Biochemist: The helical surface of this phage gp6-like head-tail connector protein, from Bacillota, mixes greasy and charged side chains. How does a minibinder displace water there and repay the cost?

The target is: MDLASGKITIQEVKDYLRIDYEDDDNYISDLIDVSDFYIDKAVGSAYKSLPAYEKIAILVQKKIIKDMYDERSTTVTDRTKQSIIVTTIFENLESAQWET

The starting binder is: SKKAVKLLKKIQKELKKDIGDDPDKEDLEAVNDIIKAGIKLLKEGDKKKLEEFAEALEEAIQKYMDASLIALLALQKMYVVVYNYVQQ

Predicted structure:
């Protein structure tokens, strides 16, 4: 069973956003890259070696992408940066470094 | 599965400390019911049902992501335990 994923796909994002057309695919690809960078900067990369934590990271990444998409922005929104929910999940992801 | 059951019971105990007068009481009680279901499924050991349960936990995490911090923390911890059990 291949539950380890790595990077969220454009299709997974489109399913979450309920988009069924291709016009925004390049924009969504940019959002994936920006959100990947933001998460890695905030919590480091240890979570990527633990598949369960990687799954949780994808779930919060979807929220980050949705916030940017709703505002038609390519930068992580102030609402997202200030979210207690997001920062709490980030603390959990950062703790992956102690799960070795 | 004894280790996994112990871990879920620990999460349940920590969650129950916070149910009191919290304005999110109904959400915390709902998460407690989810933990009870997880414990039952771990004792039964049916990995197919546990895989389905893990998928439901992903949906629950997304549902509670903007609602209750305490509920979200419990769901995340439970997800890690169940996911790792299914993976072994």

Structural biologist: Each mutant is compared with the template, the best binder so far. Nothing here is measured in a laboratory: both structures and outcomes are computed predictions. Residues are the binder's unless I assign them to the target.

Biochemist: Does binding survive leucine in place of Glu58, tryptophan in place of Asp66 and valine in place of Leu72 intact?

Structural biologist: No, it is predicted to weaken. Neither this mutant nor the starting binder is placed reliably on the target, so contacts cannot explain why.

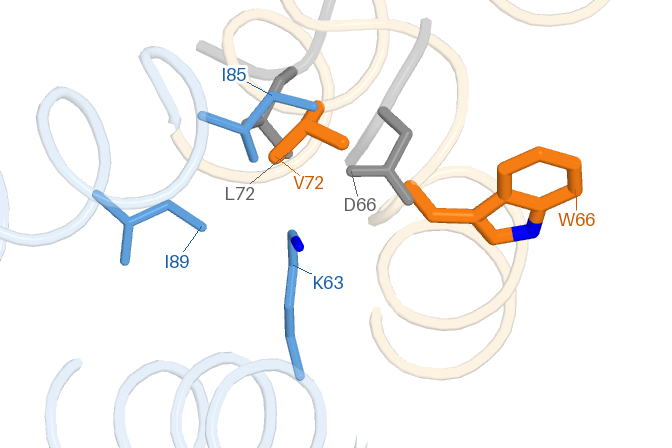
Tryptophan in place of Asp66 and valine in place of Leu72, with old side chains gray, new ones orange, and target Lys63, Ile85 and Ile89 blue. Only one of the repeated predictions is pictured each time, with dashes for its possible hydrogen bonds; the text goes by what most predictions agree on, which may be fewer bonds.

Biochemist: Do glutamine in place of Asp66 and methionine in place of Gln76 favour binding or disfavour it?

Structural biologist: They favour it in the prediction, and become part of the template. A credible complex appears, with Met76 in helix 4 against target Ile56, Ile89 and Asn92, while Gln66 in the preceding loop grazes target Lys63 and Ile85. Methionine plausibly suits those isoleucines better than an amide, though neither substitution is isolated here.

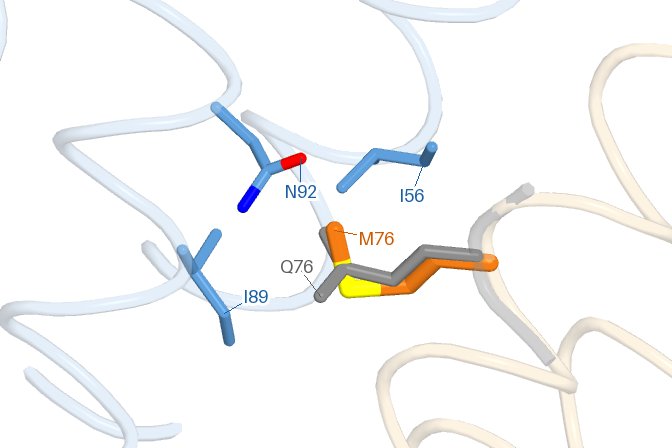
Methionine in place of Gln76, with target Ile56, Ile89 and Asn92.

Biochemist: Tell me whether binding rises with serine in place of Glu58, glutamate in place of Met65 and aspartate in place of Gln66.

Structural biologist: No, predicted binding falls, and the placement becomes uncertain. In the template's helix 3, Glu58 touches target Leu59, and Met65 covers target Leu59, Val60, Lys63 and Ile89. Burying a charge on that largely nonpolar patch may be costly.

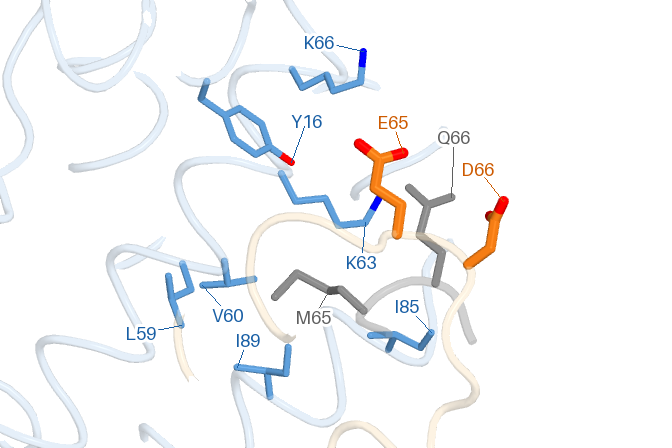
Glutamate in place of Met65 and aspartate in place of Gln66, overlaid on the template's pose, with target Leu59, Val60, Lys63 and Ile89.

Biochemist: I wonder whether phenylalanine in place of Met65, asparagine in place of Leu73 and tyrosine in place of Val80 make a weaker binder.

Structural biologist: Yes, a far weaker one is predicted, with no dependable docking. In the template, Leu73 meets target Thr88, and Val80 meets target Ala52 and Tyr53. The new rings may crowd the interface, while asparagine removes nonpolar surface.

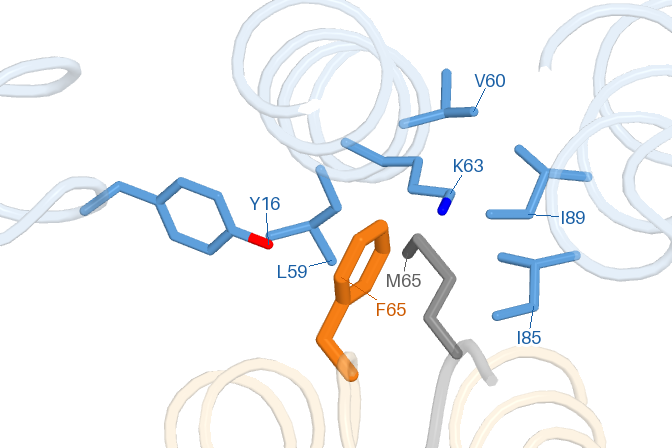
Phenylalanine in place of Met65, with target Leu59, Val60, Lys63 and Ile89.

Biochemist: Does binding survive alanine in place of Leu72 and arginine in place of Tyr79?

Structural biologist: No, modelled binding weakens greatly, and no clear arrangement remains. The template's Leu72 contacts target Ile85 and Ile89, while Tyr79 lies against target Ala52, Lys55 and Ile56. Arginine might repel that lysine, and alanine offers little to bury.

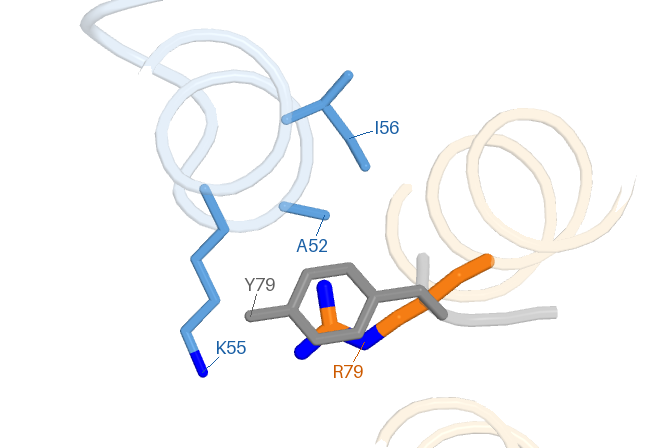
Arginine in place of Tyr79, with target Ala52, Lys55 and Ile56.

Biochemist: Is binding favoured by phenylalanine in place of Ile61, tryptophan in place of Gln66 and serine in place of Met76?

Structural biologist: It is strongly disfavoured in the prediction, leaving the complex ill defined. Serine probably cannot span target Ile56 and Ile89 as methionine does. Extra bulk in the loop, or where Ile61 meets target Leu59, could also contribute.

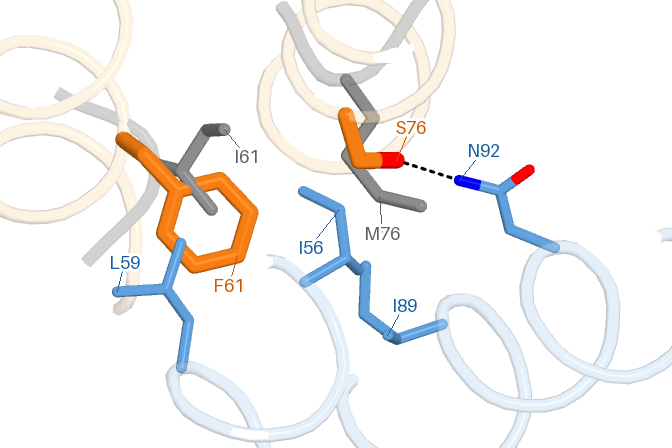
Serine in place of Met76 and phenylalanine in place of Ile61, with target Ile56, Leu59, Ile89 and Asn92.

Biochemist: Does binding rise with asparagine in place of Leu69, valine in place of Met76 and tryptophan in place of Tyr83?

Structural biologist: No, it is expected to fall steeply, with no trustworthy placement. Besides Met76, this alters Leu69, which rests on target Ile85 and Thr88, and Tyr83, which covers target Pro51, Ala52 and Lys55. Three contact points on helix 4 change together, so blame cannot be assigned.

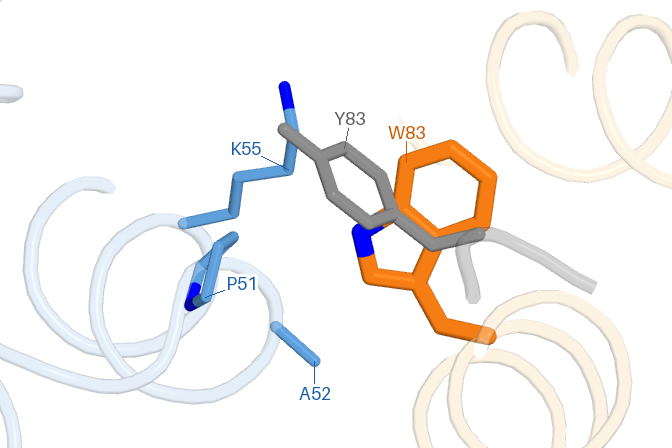
Tryptophan in place of Tyr83, with target Pro51, Ala52 and Lys55.

Biochemist: Might aspartate in place of Gln66, alone, make a weaker binder?

Structural biologist: Not weaker; predicted stronger, in fact, and this is the new template. Glutamine's glancing contacts give way to a salt bridge with target Lys63, which apparently outweighs Met76 losing touch with target Asn92. Since this restores the starting aspartate, the earlier gain points to Met76.

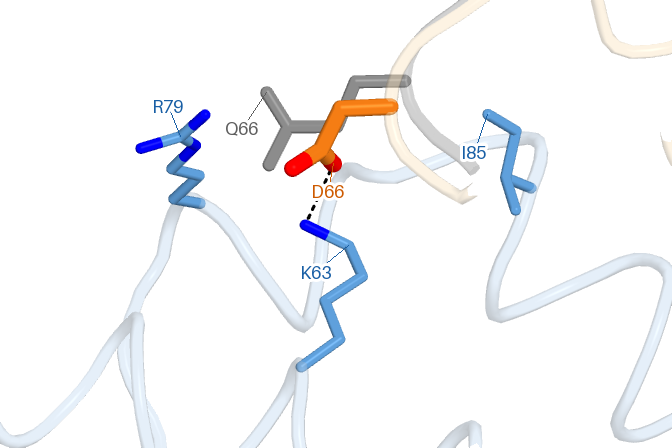
Aspartate in place of Gln66, with target Lys63, Arg79 and Ile85.

Biochemist: Does binding survive alanine in place of Val31, lysine in place of Glu51 and glutamate in place of Lys63 intact?

Structural biologist: Yes, predicted binding is about the same, and the template stays. None of these positions in helices 2 and 3 consistently touches the target, before or after, which probably explains why even charge reversals are tolerated.

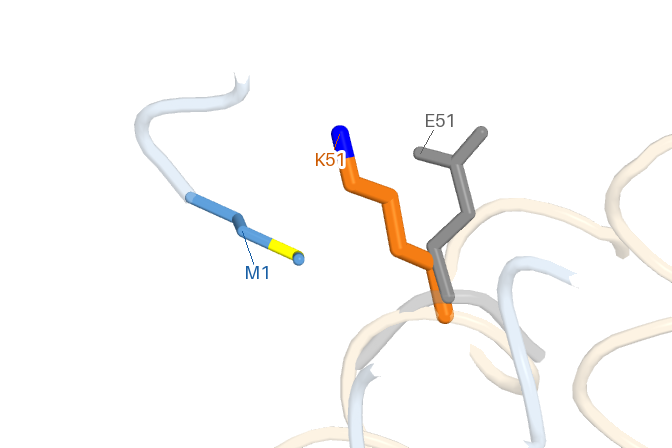
Lysine in place of Glu51, with target Met1.

Biochemist: Do arginine in place of Lys3, leucine in place of Gln62 and glycine in place of Ala67 favour binding or disfavour it?

Structural biologist: They favour modelled binding, and all three carry forward. Leu62 keeps glutamine's contacts with target Tyr16, Leu59 and Lys62, giving up a hydrogen bond to that leucine's backbone, and Glu58 regains contact with the same leucine. Position 3 stays clear of the target, and 67 still brushes target Ile85. Better nonpolar packing at 62 is plausible but not isolated.

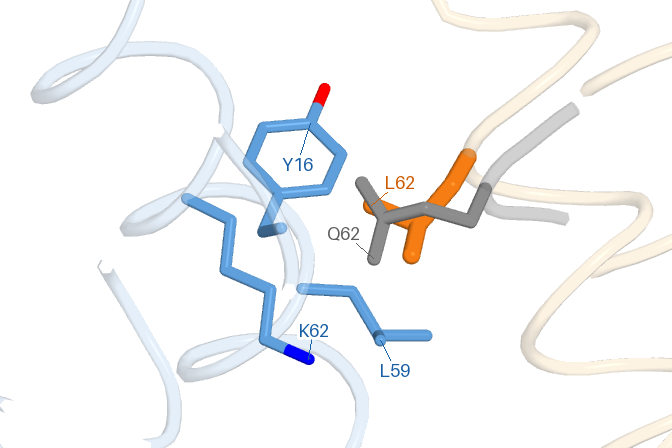
Leucine in place of Gln62, with target Tyr16, Leu59 and Lys62.

Biochemist: Tell me whether binding rises with lysine in place of Arg3, valine in place of Ile61 and tyrosine in place of Leu69.

Structural biologist: No, computed binding falls. Position 3 remains out of contact, and Val61 still reaches target Leu59. Tyr69, however, only skims target Ile84 and Ile85, whereas leucine sits against target Ile85 and Thr88, suggesting that the ring fits less well.

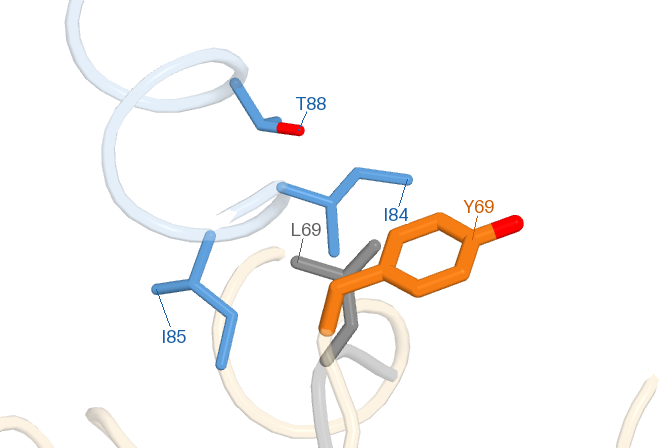
Tyrosine in place of Leu69, with target Ile84, Ile85 and Thr88.

Biochemist: Could you say whether glutamate in place of Lys36 and threonine in place of Leu72 make a weaker binder?

Structural biologist: A stronger one is predicted, so both enter the template. Thr72 keeps the contact with target Ile85, while position 36 has no lasting partner. Met65 gains contacts with target Val60 and Ile89, and Arg3 hydrogen-bonds to the backbone of target Thr100. Smaller size at 72 is no sure explanation, since the mutants containing valine or alanine there fare worse.

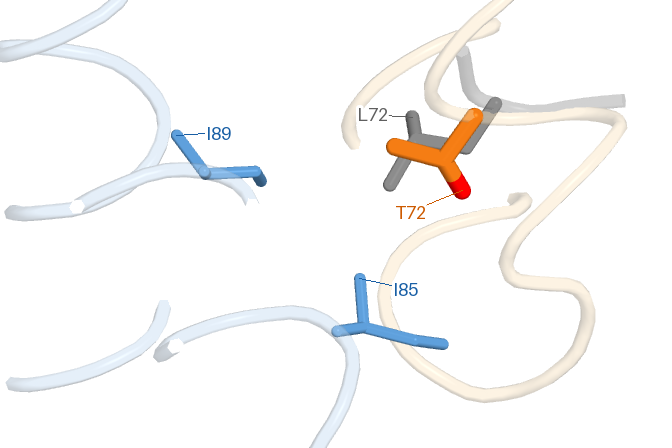
Threonine in place of Leu72, with target Ile85 and Ile89.

Biochemist: Does binding survive arginine in place of Lys16 intact?

Structural biologist: No, it weakens in the prediction. Neither side chain, on helix 1, steadily contacts the target. Arg3 loses its hydrogen bond and Asp66 approaches the like-charged target Asp67, but local contacts do not explain why.

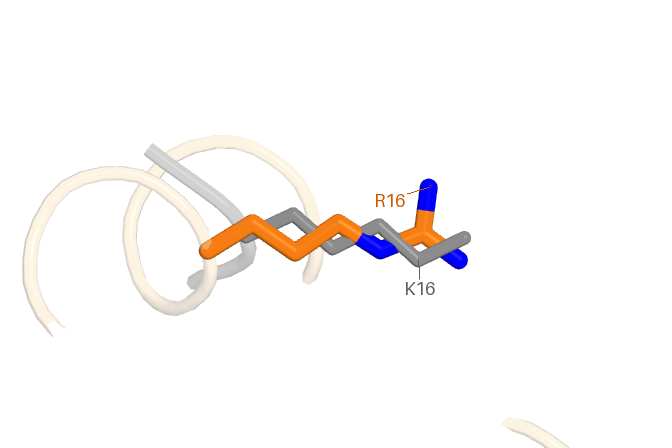
Arginine in place of Lys16, with no target residue near enough to draw.

Biochemist: Do tyrosine in place of Leu62 and glutamate in place of Met76 favour binding?

Structural biologist: They heavily disfavour predicted binding, and the binder shifts. Tyr62 trades target Lys62 for Ile85 and hydrogen-bonds to the backbone of target Leu59. Glu76 leaves target Ile56 and hydrogen-bonds to target Thr88, Asn92 and the Ile89 backbone. Met65 loses target Leu59 and Val60. The new hydrogen bonds seem not to repay the disrupted nonpolar packing.

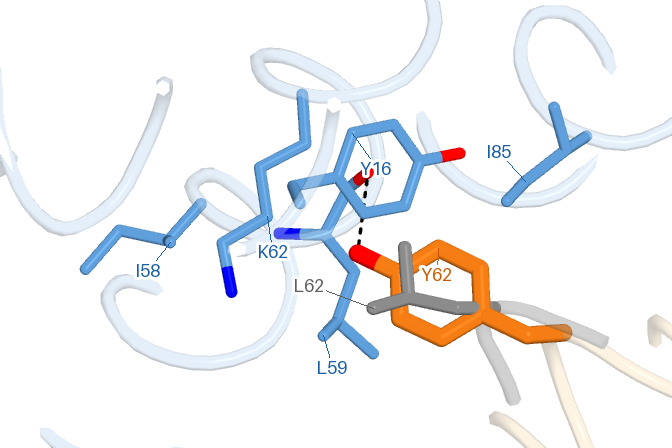
Tyrosine in place of Leu62, with target Tyr16, Leu59, Lys62 and Ile85.

Biochemist: Does binding rise with tyrosine in place of Ile61, isoleucine in place of Met65 and tryptophan in place of Tyr83?

Structural biologist: No, modelled binding drops sharply. Tyr61 adds target Ile89, but Ile65 retains only target Lys63, and Trp83 loses target Pro51. Methionine's long, flexible chain may reach surface that branched isoleucine cannot.

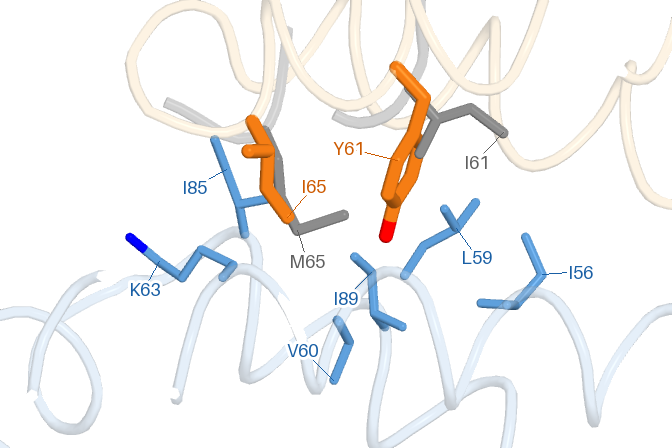
Isoleucine in place of Met65 and tyrosine in place of Ile61, with target Leu59, Val60, Lys63 and Ile89.

Biochemist: I wonder whether proline in place of Leu69 and alanine in place of Val80 weaken the binder.

Structural biologist: Yes, greatly, by prediction. Pro69 loses target Thr88 and may distort helix 4. Ala80 makes only faint contacts where valine nestles against target Ala52 and Tyr53. New contacts from Leu7 and Asn84 to target Thr100 evidently do not compensate.

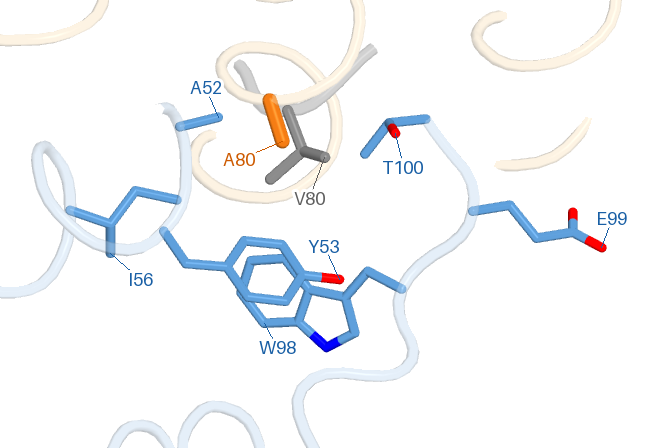
Alanine in place of Val80, with target Ala52, Tyr53, Ile56, Trp98 and Thr100.

Biochemist: Does binding survive proline in place of Arg3, asparagine in place of Glu58 and phenylalanine in place of Leu62?

Structural biologist: No, it is predicted to weaken severely. Pro3 loses target Thr100, while Asn58 still touches target Leu59. Phe62 leaves target Tyr16 and Leu59 and lies against target Lys62 and Lys63. Together with the tyrosine mutant, this suggests that rings fit poorly here.

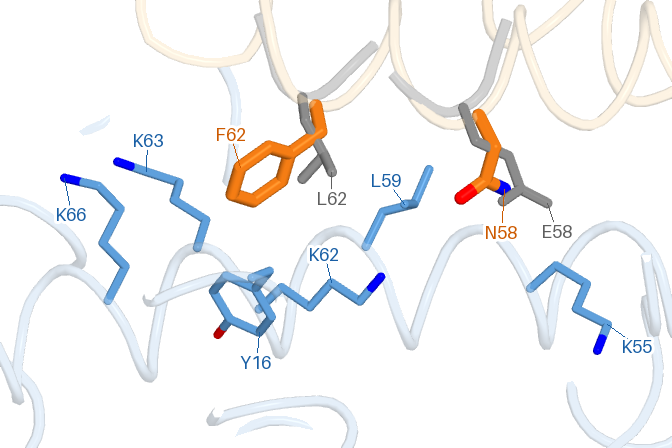
Phenylalanine in place of Leu62 and asparagine in place of Glu58, with target Tyr16, Leu59, Lys62 and Lys63.

Biochemist: Do valine in place of Leu7, phenylalanine in place of Tyr79 and isoleucine in place of Val86 favour binding or disfavour it?

Structural biologist: They favour it in the prediction, and are kept. Phe79 retains target Lys55 and Ile56 and adds target Ala52, perhaps settling better without the hydroxyl. Val7 drops a marginal contact with target Glu99, and position 86 stays off the interface. The gain comes despite Arg3 losing its hydrogen bond and Asp66 nearing target Asp67, and no single substitution can claim it.

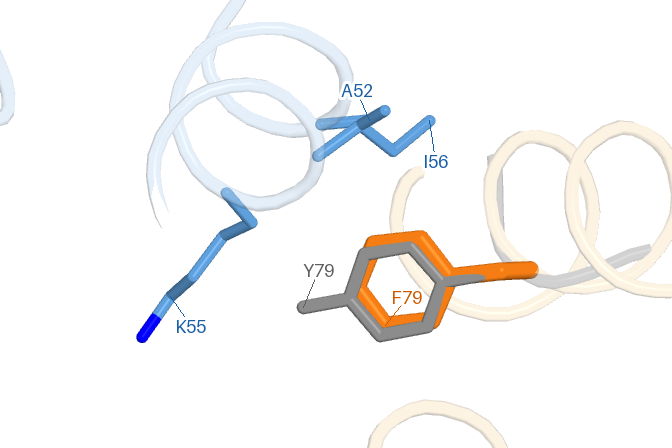
Phenylalanine in place of Tyr79, with target Ala52, Lys55 and Ile56.

Biochemist: Which design is best overall?

Structural biologist: That last mutant, with a confidently modelled interface and far better predicted binding than the start: SKRAVKVLKKIQKELKKDIGDDPDKEDLEAVNDIIEAGIKLLKEGDKKKLEEFAEALEEAILKYMDGSLIATLALMKMFVVVYNYIQQ

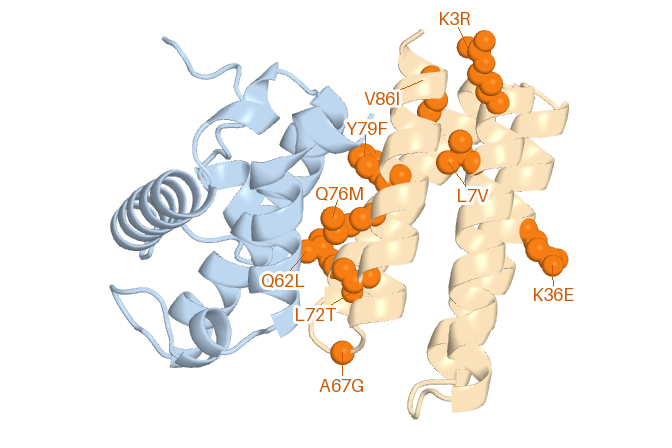
The final complex, with the target pale blue, the binder pale orange and side chains differing from the start as orange spheres.

Biochemist: So what does this target want?

Structural biologist: The predictions favour a largely nonpolar face built from helices 3 and 4. Flexible methionines sit centrally, with Met65 on target Leu59, Val60 and Ile89, and Met76 on target Ile56 and Ile89. Aliphatic Ile61 and Leu62 join Glu58 around target Leu59, while Leu69, the smaller Thr72 and Leu73 cover target Ile85 and Thr88. Aromatic Phe79 and Tyr83, with compact Val80, surround target Ala52. In the loop, acidic Asp66 forms salt bridges with target Lys63 and Arg79, despite nearby target Asp67.

The predictions disfavour charge at 65, 76 or 79, short side chains at 76 or 80, rings at 61, 62, 65, 69 or 80, and tryptophan at 83. Those warnings come from combined substitutions, so each remains an inference.